A minibinder against a YlbF family regulator

The binder covered a mostly helical surface of a YlbF family regulator from Lachnospiraceae, where exposed nonpolar side chains lay beside amides and charged groups, with loops at the edges. Binding was never tested in an assay: all structures and outcomes here are computational predictions.

Target sequence, possibly a single domain of the protein: MDPVALQTEELISAIRSSRDYLRYKKCEEQLRQNPELKKKVDEYRVRNFQLQQTDRDLFDESDEVLREFGSVLKNPLAAEYLDAESSVCRMVQRVVNYINKSVAVDIPEMEKPGH

Starting binder, 66 residues long: SSRRERALAELAQELKALSKEIRELKARARASGSSTERFLIMQQLGMVRGERWIVVTEYLRVLAQS

In silico complex, binder last:
């Protein structure tokens, strides 16, 4: 087996056994047991993802999301699930950032044409 | 509270910086004549969008707690 692939598998195993990931999986299961709330949480997650793809004013978009999903965001089960999801995403983003900082191929920087 | 307001201000500042970076990366990708360069820029764009998504999520969560 390729050494990089082996170490990647060990890294994935460490992530899946971490406190943050286990909390996320517990919250995910609890949310699955409440399908009406899960549907609203998933709608929020889709809307939030779409917010990232738009050229519209992010803060205006955030205000609209809060007006539509504020009650979902305040629900204790939904809030715990979303916080757990964010914690896992932060952990994964940190790992990817360390890899990119340490070993990534540089993006070429081209000088802009002068006048 | 002042703690909540300070957290929102810090998150908003971070969102503005990430949004600026996304705009700059999109402009660089459009101006590039190299398919290899565009591919690398698009990878970086995906990373920065993911980071912004995390920060937007936290911003909305803090904002909703009033």
């Amino acid at each position: 087996m390729d050494p990089v692939a082996l170490q990647t598998e060990e890294l994935i195993s460490a992530i899946r056994s971490s406190r943050d990931y286990l909390r996320y999986k517990k919250c995910e299961e609890q949310l699955r047991q409440n399908p009406e709330l899960k549907k609203k949480v998933d709608e929020y997650r889709v809307r939030n993802f779409q917010l990232q793809q738009t050229d519209r004013d992010l803060f205006d978009e955030s205000d609209e999301v809060l007006r539509e999903f504020g009650s979902v965001l305040k629900n204790p089960l939904a809030a715990e699930y979303l916080d757990a999801e964010s914690s896992v995403c932060r952990m994964v983003q940190r790992v990817v950032n360390y890899i990119n900082k340490s070993v990534a191929v540089d993006i070429p920087e081209m000088e802009k044409p002068g006048h | 509270s002042s703690r909540r307001e300070r957290a929102l201000a810090e998150l908003a500042q971070e969102l503005k910086a990430l949004s600026k970076e996304i705009r700059e990366l999109k402009a660089r990708a459009r101006a590039s004549g190299s398919s290899t360069e565009r591919f690398l820029i698009m990878q970086q764009l995906g990373m920065v969008r993911g980071e912004r998504w995390i920060v937007v999520t936290e911003y909305l969560r803090v904002l909703a707690q009033s």

The binder's first helix rested mainly against target L58 and F59, while its second ran across the site, meeting target N48, Q52, S62 and R90 among others. Each step altered the best design so far, called the reference. Changes always refer to binder residues.

Step 1 made T57N in the second helix, and predicted binding was stronger. Threonine had hydrogen-bonded to target N48. Asparagine kept that bond and also bonded to and lay against target Y44, probably because its amide reached further than the hydroxyl. This design became the reference.

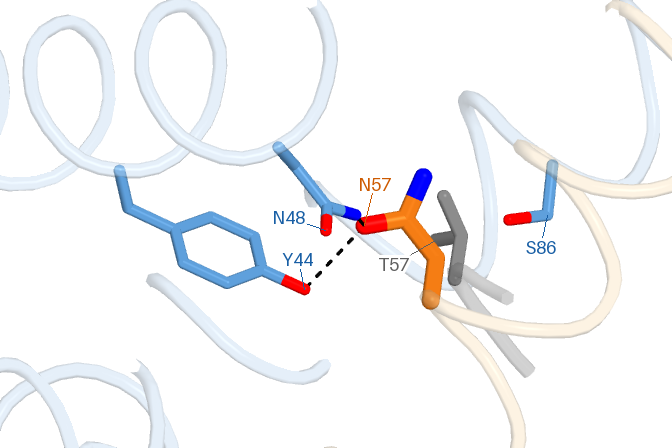
T57N near target Y44, N48 and S86, with the old side chain gray, the new one orange and target residues blue. The close-ups each come from a single predicted structure, whose polar contacts are dashed; only those that persist from model to model count as bonds in the text.

In step 2, E37R made no appreciable difference to the ranking. The second-helix glutamate had only grazed target I107, whereas arginine formed a salt bridge with target E109. Binder W53 meanwhile lost its contact with target C89. An ion pair at this edge of the site may have been worth little, and E37 stayed.

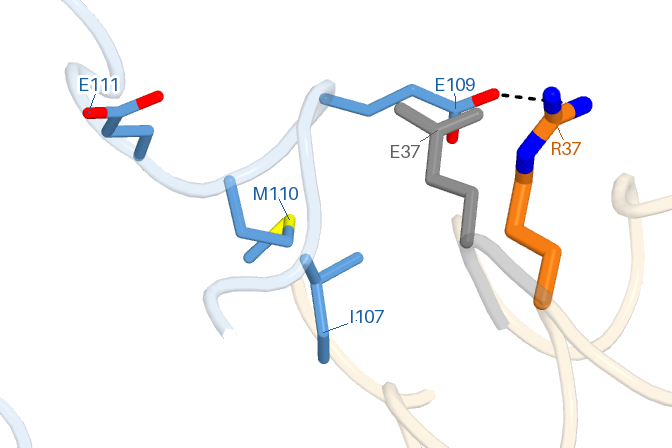
E37R with target I107, E109, M110 and E111.

E58Y, in step 3, was predicted to be tolerated. It traded a salt bridge from the second helix to target R90 for glancing contacts with target D83, S86 and R90. The bridge therefore seemed dispensable, but the ring offered no gain and was not kept.

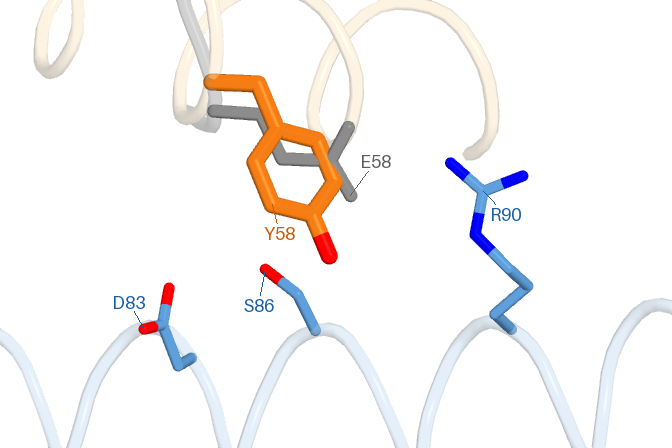
E58Y beside target D83, S86 and R90.

Step 4 introduced W53E, and predicted binding was much stronger. In the middle of the second helix, tryptophan had lain against target N48, Q52, E85 and C89. Glutamate sat against target N48, F49 and Q52, and its backbone hydrogen-bonded to N48. Nearby, binder R49 met target Q52, binder V56 shifted from target L58 to N48, and binder N57 bonded to the backbone of target L82. With no salt bridge formed, the likelier explanation was that removing the bulky ring let the helix settle better. The change entered the reference.

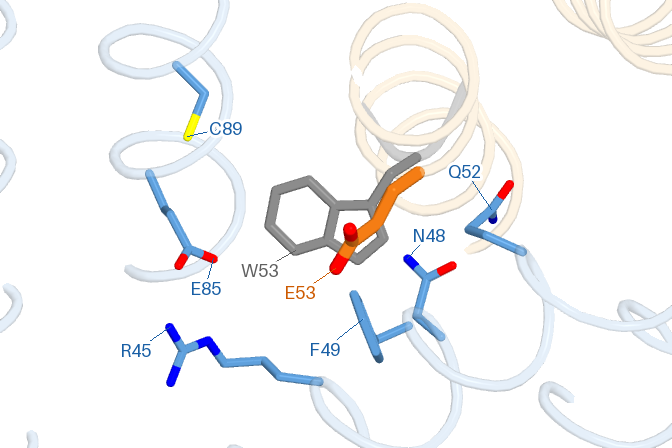
W53E among target R45, N48, F49, Q52, E85 and C89.

Step 5 paired K26Q with I54V, and the design ranked about level with the reference. On the first helix, the salt bridge to target D55 became a hydrogen bond. On the second, the shorter valine still touched target S86 and C89 but no longer R90. The backbone of binder G50 gained a bond to target Q93, and binder E58 came against target S86. Neither change was carried forward.

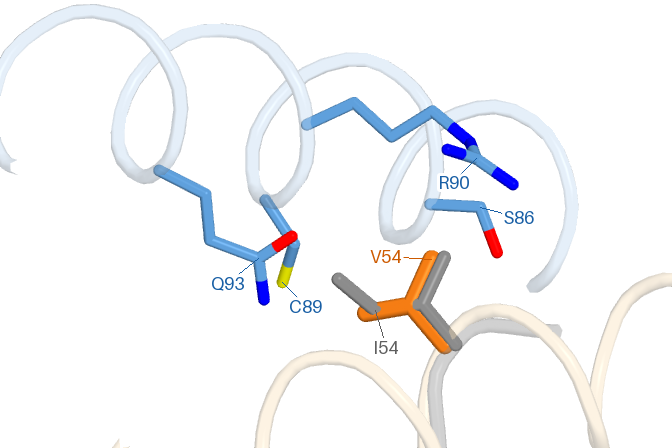
I54V with target S86, C89, R90 and Q93.

With R28E in step 6, predicted binding was essentially unchanged. This first-helix arginine had bonded to the backbone of target P108 in the starting design, but by now had no lasting target contact. Glutamate had none either, which probably explained the indifference to charge. R28 remained.

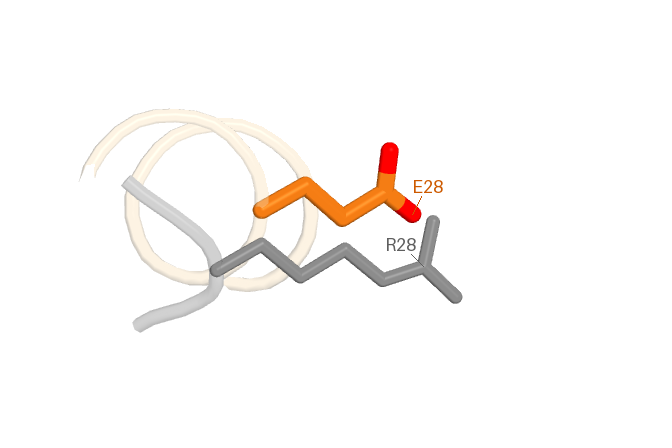
R28E, with no target residue close enough to be drawn.

Step 7 tried E21R, also on the first helix, and the ranking held steady. Neither side chain engaged the target consistently, so the reversed charge apparently had nothing to act on. The reference kept E21.

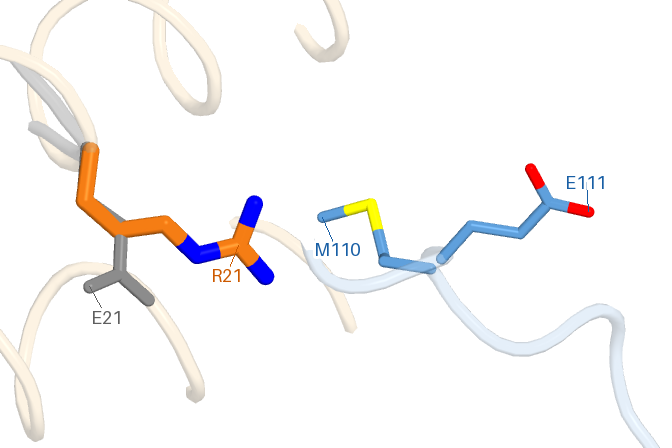
E21R with target M110 and E111.

R52Q, in step 8, was predicted to be severely damaging. From the second helix, arginine had hydrogen-bonded to both the side chain and backbone of target Q52 and lain against that residue and target L58. Glutamine only rested on target Q52. Binder L15, R49 and E53 also lost interactions, despite gains at binder N57. Arginine's reach and hydrogen-bond donors seemed to hold this region together, and it was retained.

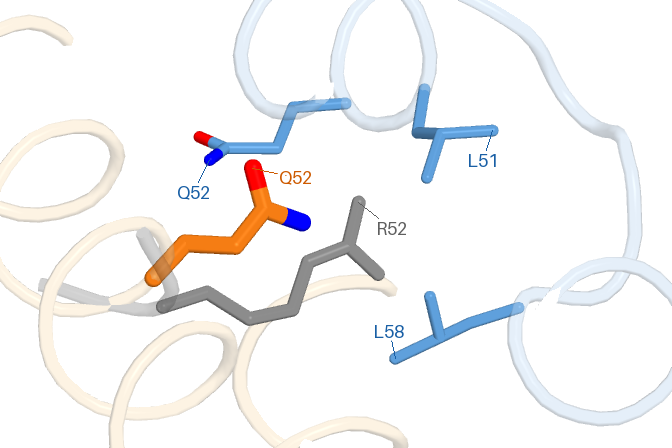
R52Q next to target L51, Q52 and L58.

Step 9 made V56F, which was expected to help. Valine, a turn further along the helix, had touched target N48, while phenylalanine lay against target L58 and S62. Binder L60 also reached target L66, although binder L15 left target L58 and binder N57 lost its bond to target L82. The larger ring plausibly covered the nonpolar patch better, and it joined the reference.

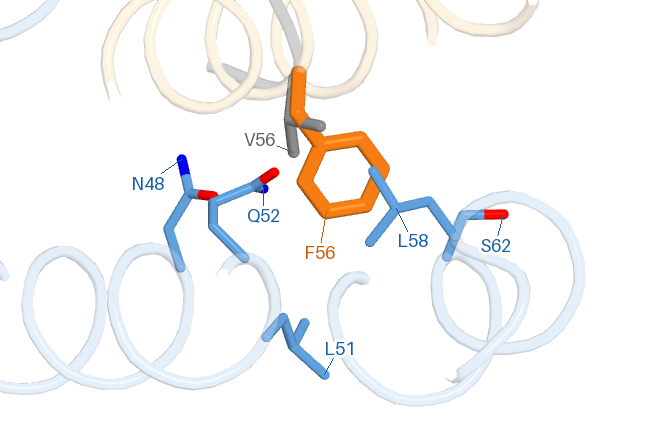
V56F with target N48, L51, Q52, L58 and S62.

In step 10, F56L and R61Q together were predicted to be tolerated. Leucine only brushed the surface around target L58 and S62. Further along the second helix, glutamine gave up arginine's salt bridge to target D83 and made light contact with target A79, L82 and D83. The looser contacts did not explain the level result, and both changes were dropped.

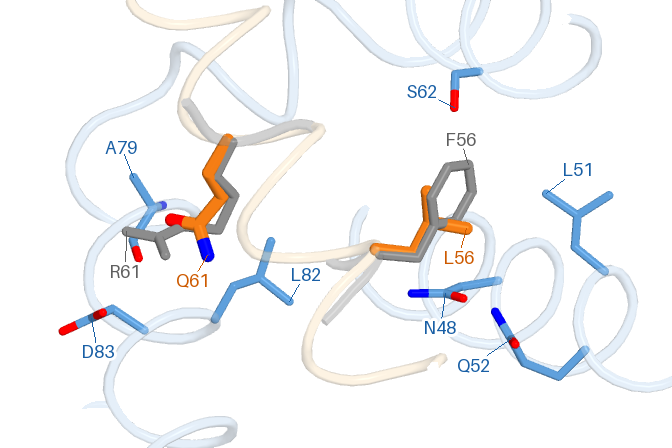
F56L and R61Q with target N48, L51, Q52, S62, A79, L82 and D83.

E51Y left predicted binding about the same in step 11. The second-helix glutamate had hardly reached target Q93, whereas tyrosine lay against it and target H115. Binder E14 gained a salt bridge to target R90, and the hydrogen bond to target S86 passed from binder N57 to E58. The added contact brought no clear return, so E51 stayed.

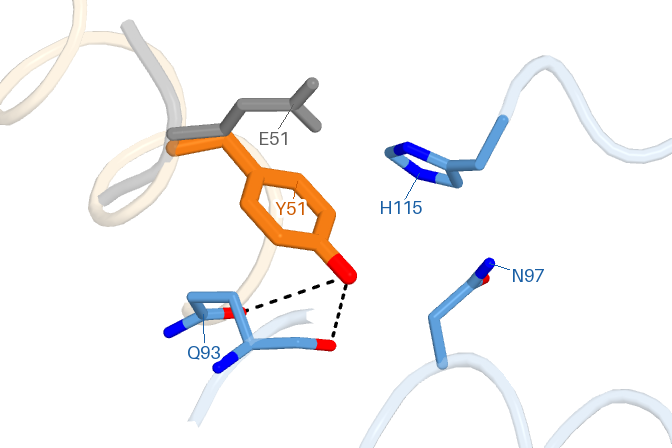
E51Y near target Q93, N97 and H115.

Step 12 tried A12S, with no real effect on the ranking. Both residues sat against target F59 from the first helix, suggesting room for a small side chain with or without a hydroxyl. Alanine was kept.

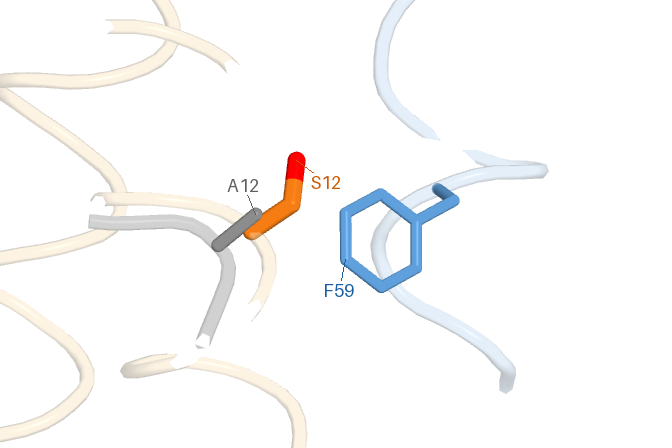
A12S against target F59.

The combination of R49L and R61N in step 13 ranked alongside the reference. In the second helix, leucine still touched target Q52 but lost arginine's bond to its backbone and the contact with target Q53. Asparagine lost the salt bridge to target D83 and only skimmed target L73, A79 and L82. New interactions of binder E14 with target R90 and binder E58 with target S86 may have compensated. Neither change was adopted.

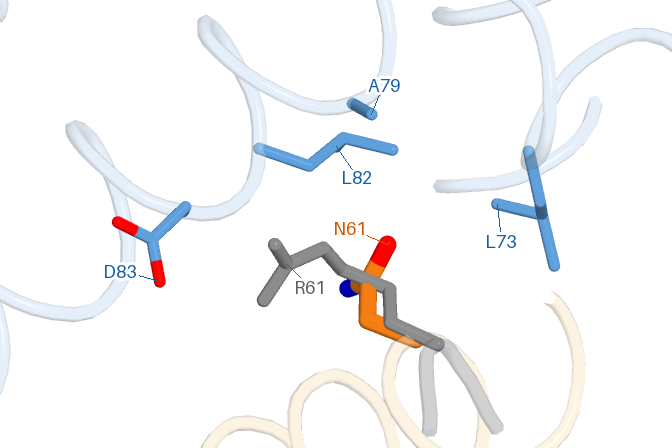
R61N with target L73, A79, L82 and D83.

Step 14 combined I54V with R61L and was predicted to be advantageous. Valine again held target S86 and C89 while releasing R90. Leucine replaced the salt bridge with packing against target A79, L82 and D83, a partly nonpolar patch that glutamine and asparagine had only skimmed. Binder E14, G50 and E51 gained polar interactions with target R90, Q93 and N97 respectively, while binder N57 lost its bond to target S86. Leucine's fit was a plausible cause, but neither change was tested alone, so the credit belonged to the pair. Both entered the reference.

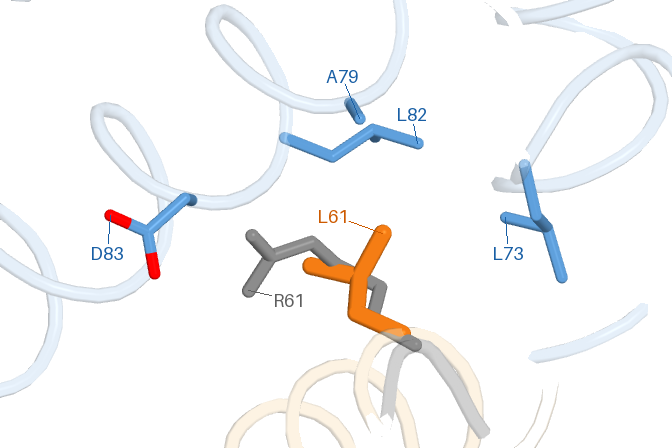
R61L against target L73, A79, L82 and D83.

In step 15, A64V was predicted to be tolerated. Near the end of the second helix, alanine had touched target L73. Valine added target L66, G70 and K74, and binder L61 also reached target L73. There was evidently room for a larger residue, but the wider contact gave no clear benefit and A64 remained.

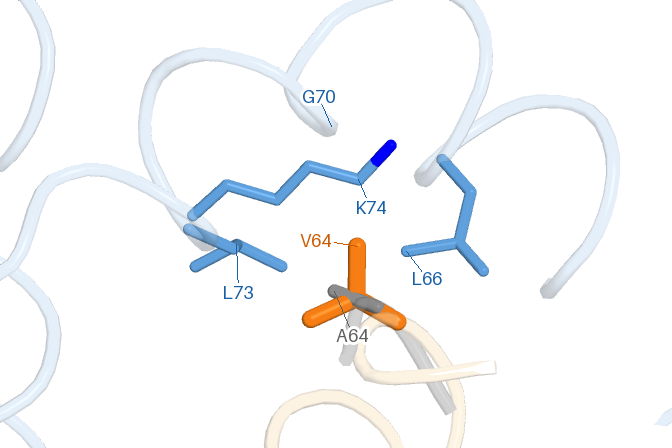
A64V with target L66, G70, L73 and K74.

Predicted binding scarcely moved with L11A in step 16. The first-helix leucine had only a fleeting contact with target R90, and alanine had no stable one, so little was apparently lost. The reference kept leucine.

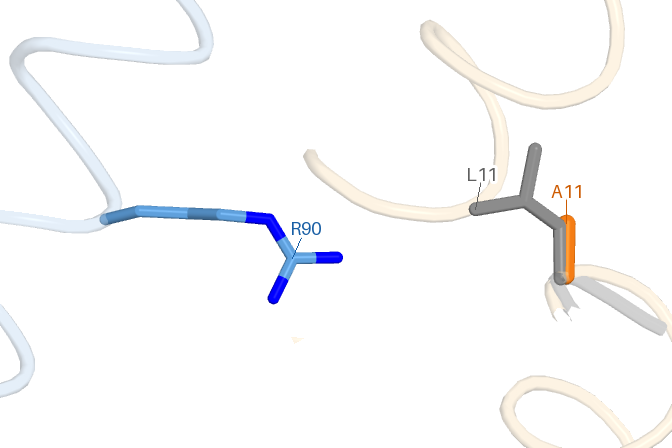
L11A and target R90.

Step 17 made L60K, and predicted binding was far weaker. Leucine had nestled against target Y44, S62, V65 and L66 from the second helix. Lysine kept target S62 and V65, hydrogen-bonded to target N48 and formed a salt bridge with target E61, but left Y44 and L66. Elsewhere some contacts formed, while binder K16 lost target F59 and binder R49 lost target Q52. The new polar bonds probably could not pay for placing a charge in a largely hydrophobic site. L60 stayed.

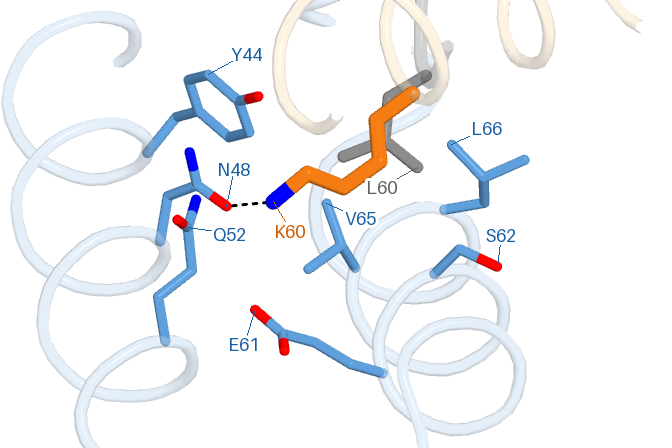
L60K among target Y44, N48, Q52, E61, S62, V65 and L66.

E51Q, in step 18, ranked much like the reference. Glutamate by now lay against target Q93 and hydrogen-bonded to target N97. Glutamine kept only the Q93 contact, and binder L40 lost target I107. Neither the charge nor that bond appeared essential, and the change was set aside.

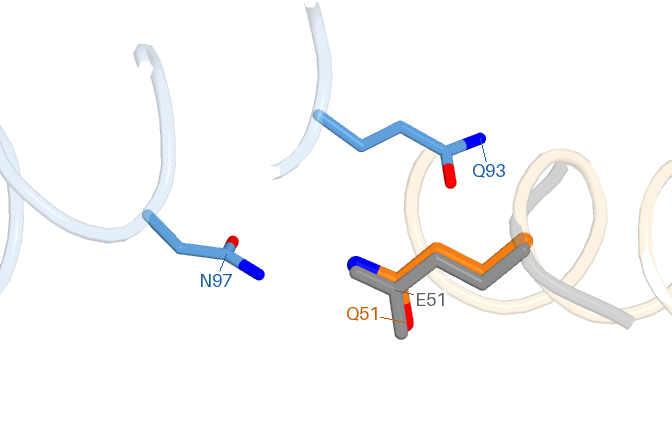
E51Q with target Q93 and N97.

Step 19 tried E51Y on the updated reference, and predicted binding was again about unchanged. Tyrosine reproduced glutamate's contact with target Q93 and its bond to N97, while binder G50 lost its backbone bond to target Q93. The position seemed to accept quite different side chains, and E51 was retained.

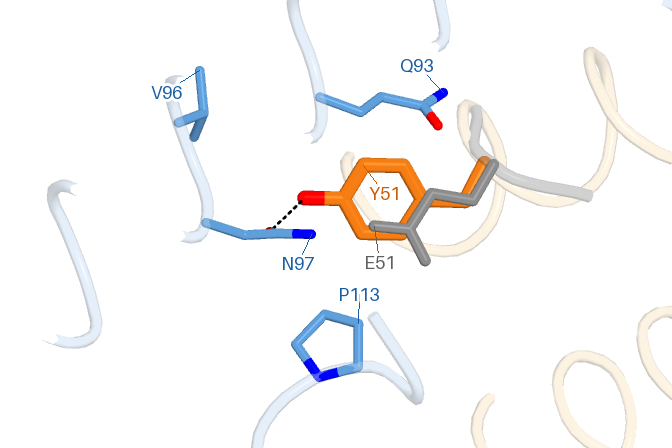
E51Y beside target Q93, V96, N97 and P113.

The best design overall came from step 14 and carried W53E, I54V, V56F, T57N and R61L. It ranked far higher than the start, and its interface was predicted with confidence.

Final binder sequence: SSRRERALAELAQELKALSKEIRELKARARASGSSTERFLIMQQLGMVRGEREVVFNEYLLVLAQS

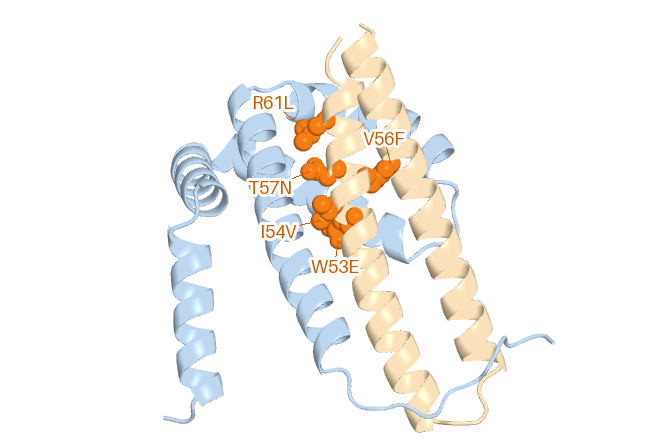
The final complex, with the target pale blue, the binder pale orange and side chains that differ from the start as orange spheres.

The predictions favored an interface carried by the binder's second helix, with polar bonds beside hydrophobic packing. On the polar side, they favored arginine at binder position 52 to grip target Q52, asparagine at 57 to bond to target Y44, and glutamate in place of bulky tryptophan at 53, beside target N48 and F49. On the nonpolar side, they favored leucine at binder position 60 against target Y44, V65 and L66, and phenylalanine over valine at 56 against target L58, though leucine there was tolerated in a paired change. Leucine at binder position 61, over target A79 and L82, was favored together with valine at 54, against target C89. Binder L15, K16 and Y59 covered target F59 but were never varied, so their importance remained untested.

The changes to avoid, according to the predictions, were shortening binder R52 to glutamine and putting a charged lysine in place of binder L60. Reversing charges at binder positions 21, 28 and 37, or adding bulk at 51, 58 and 64, offered no expected gain.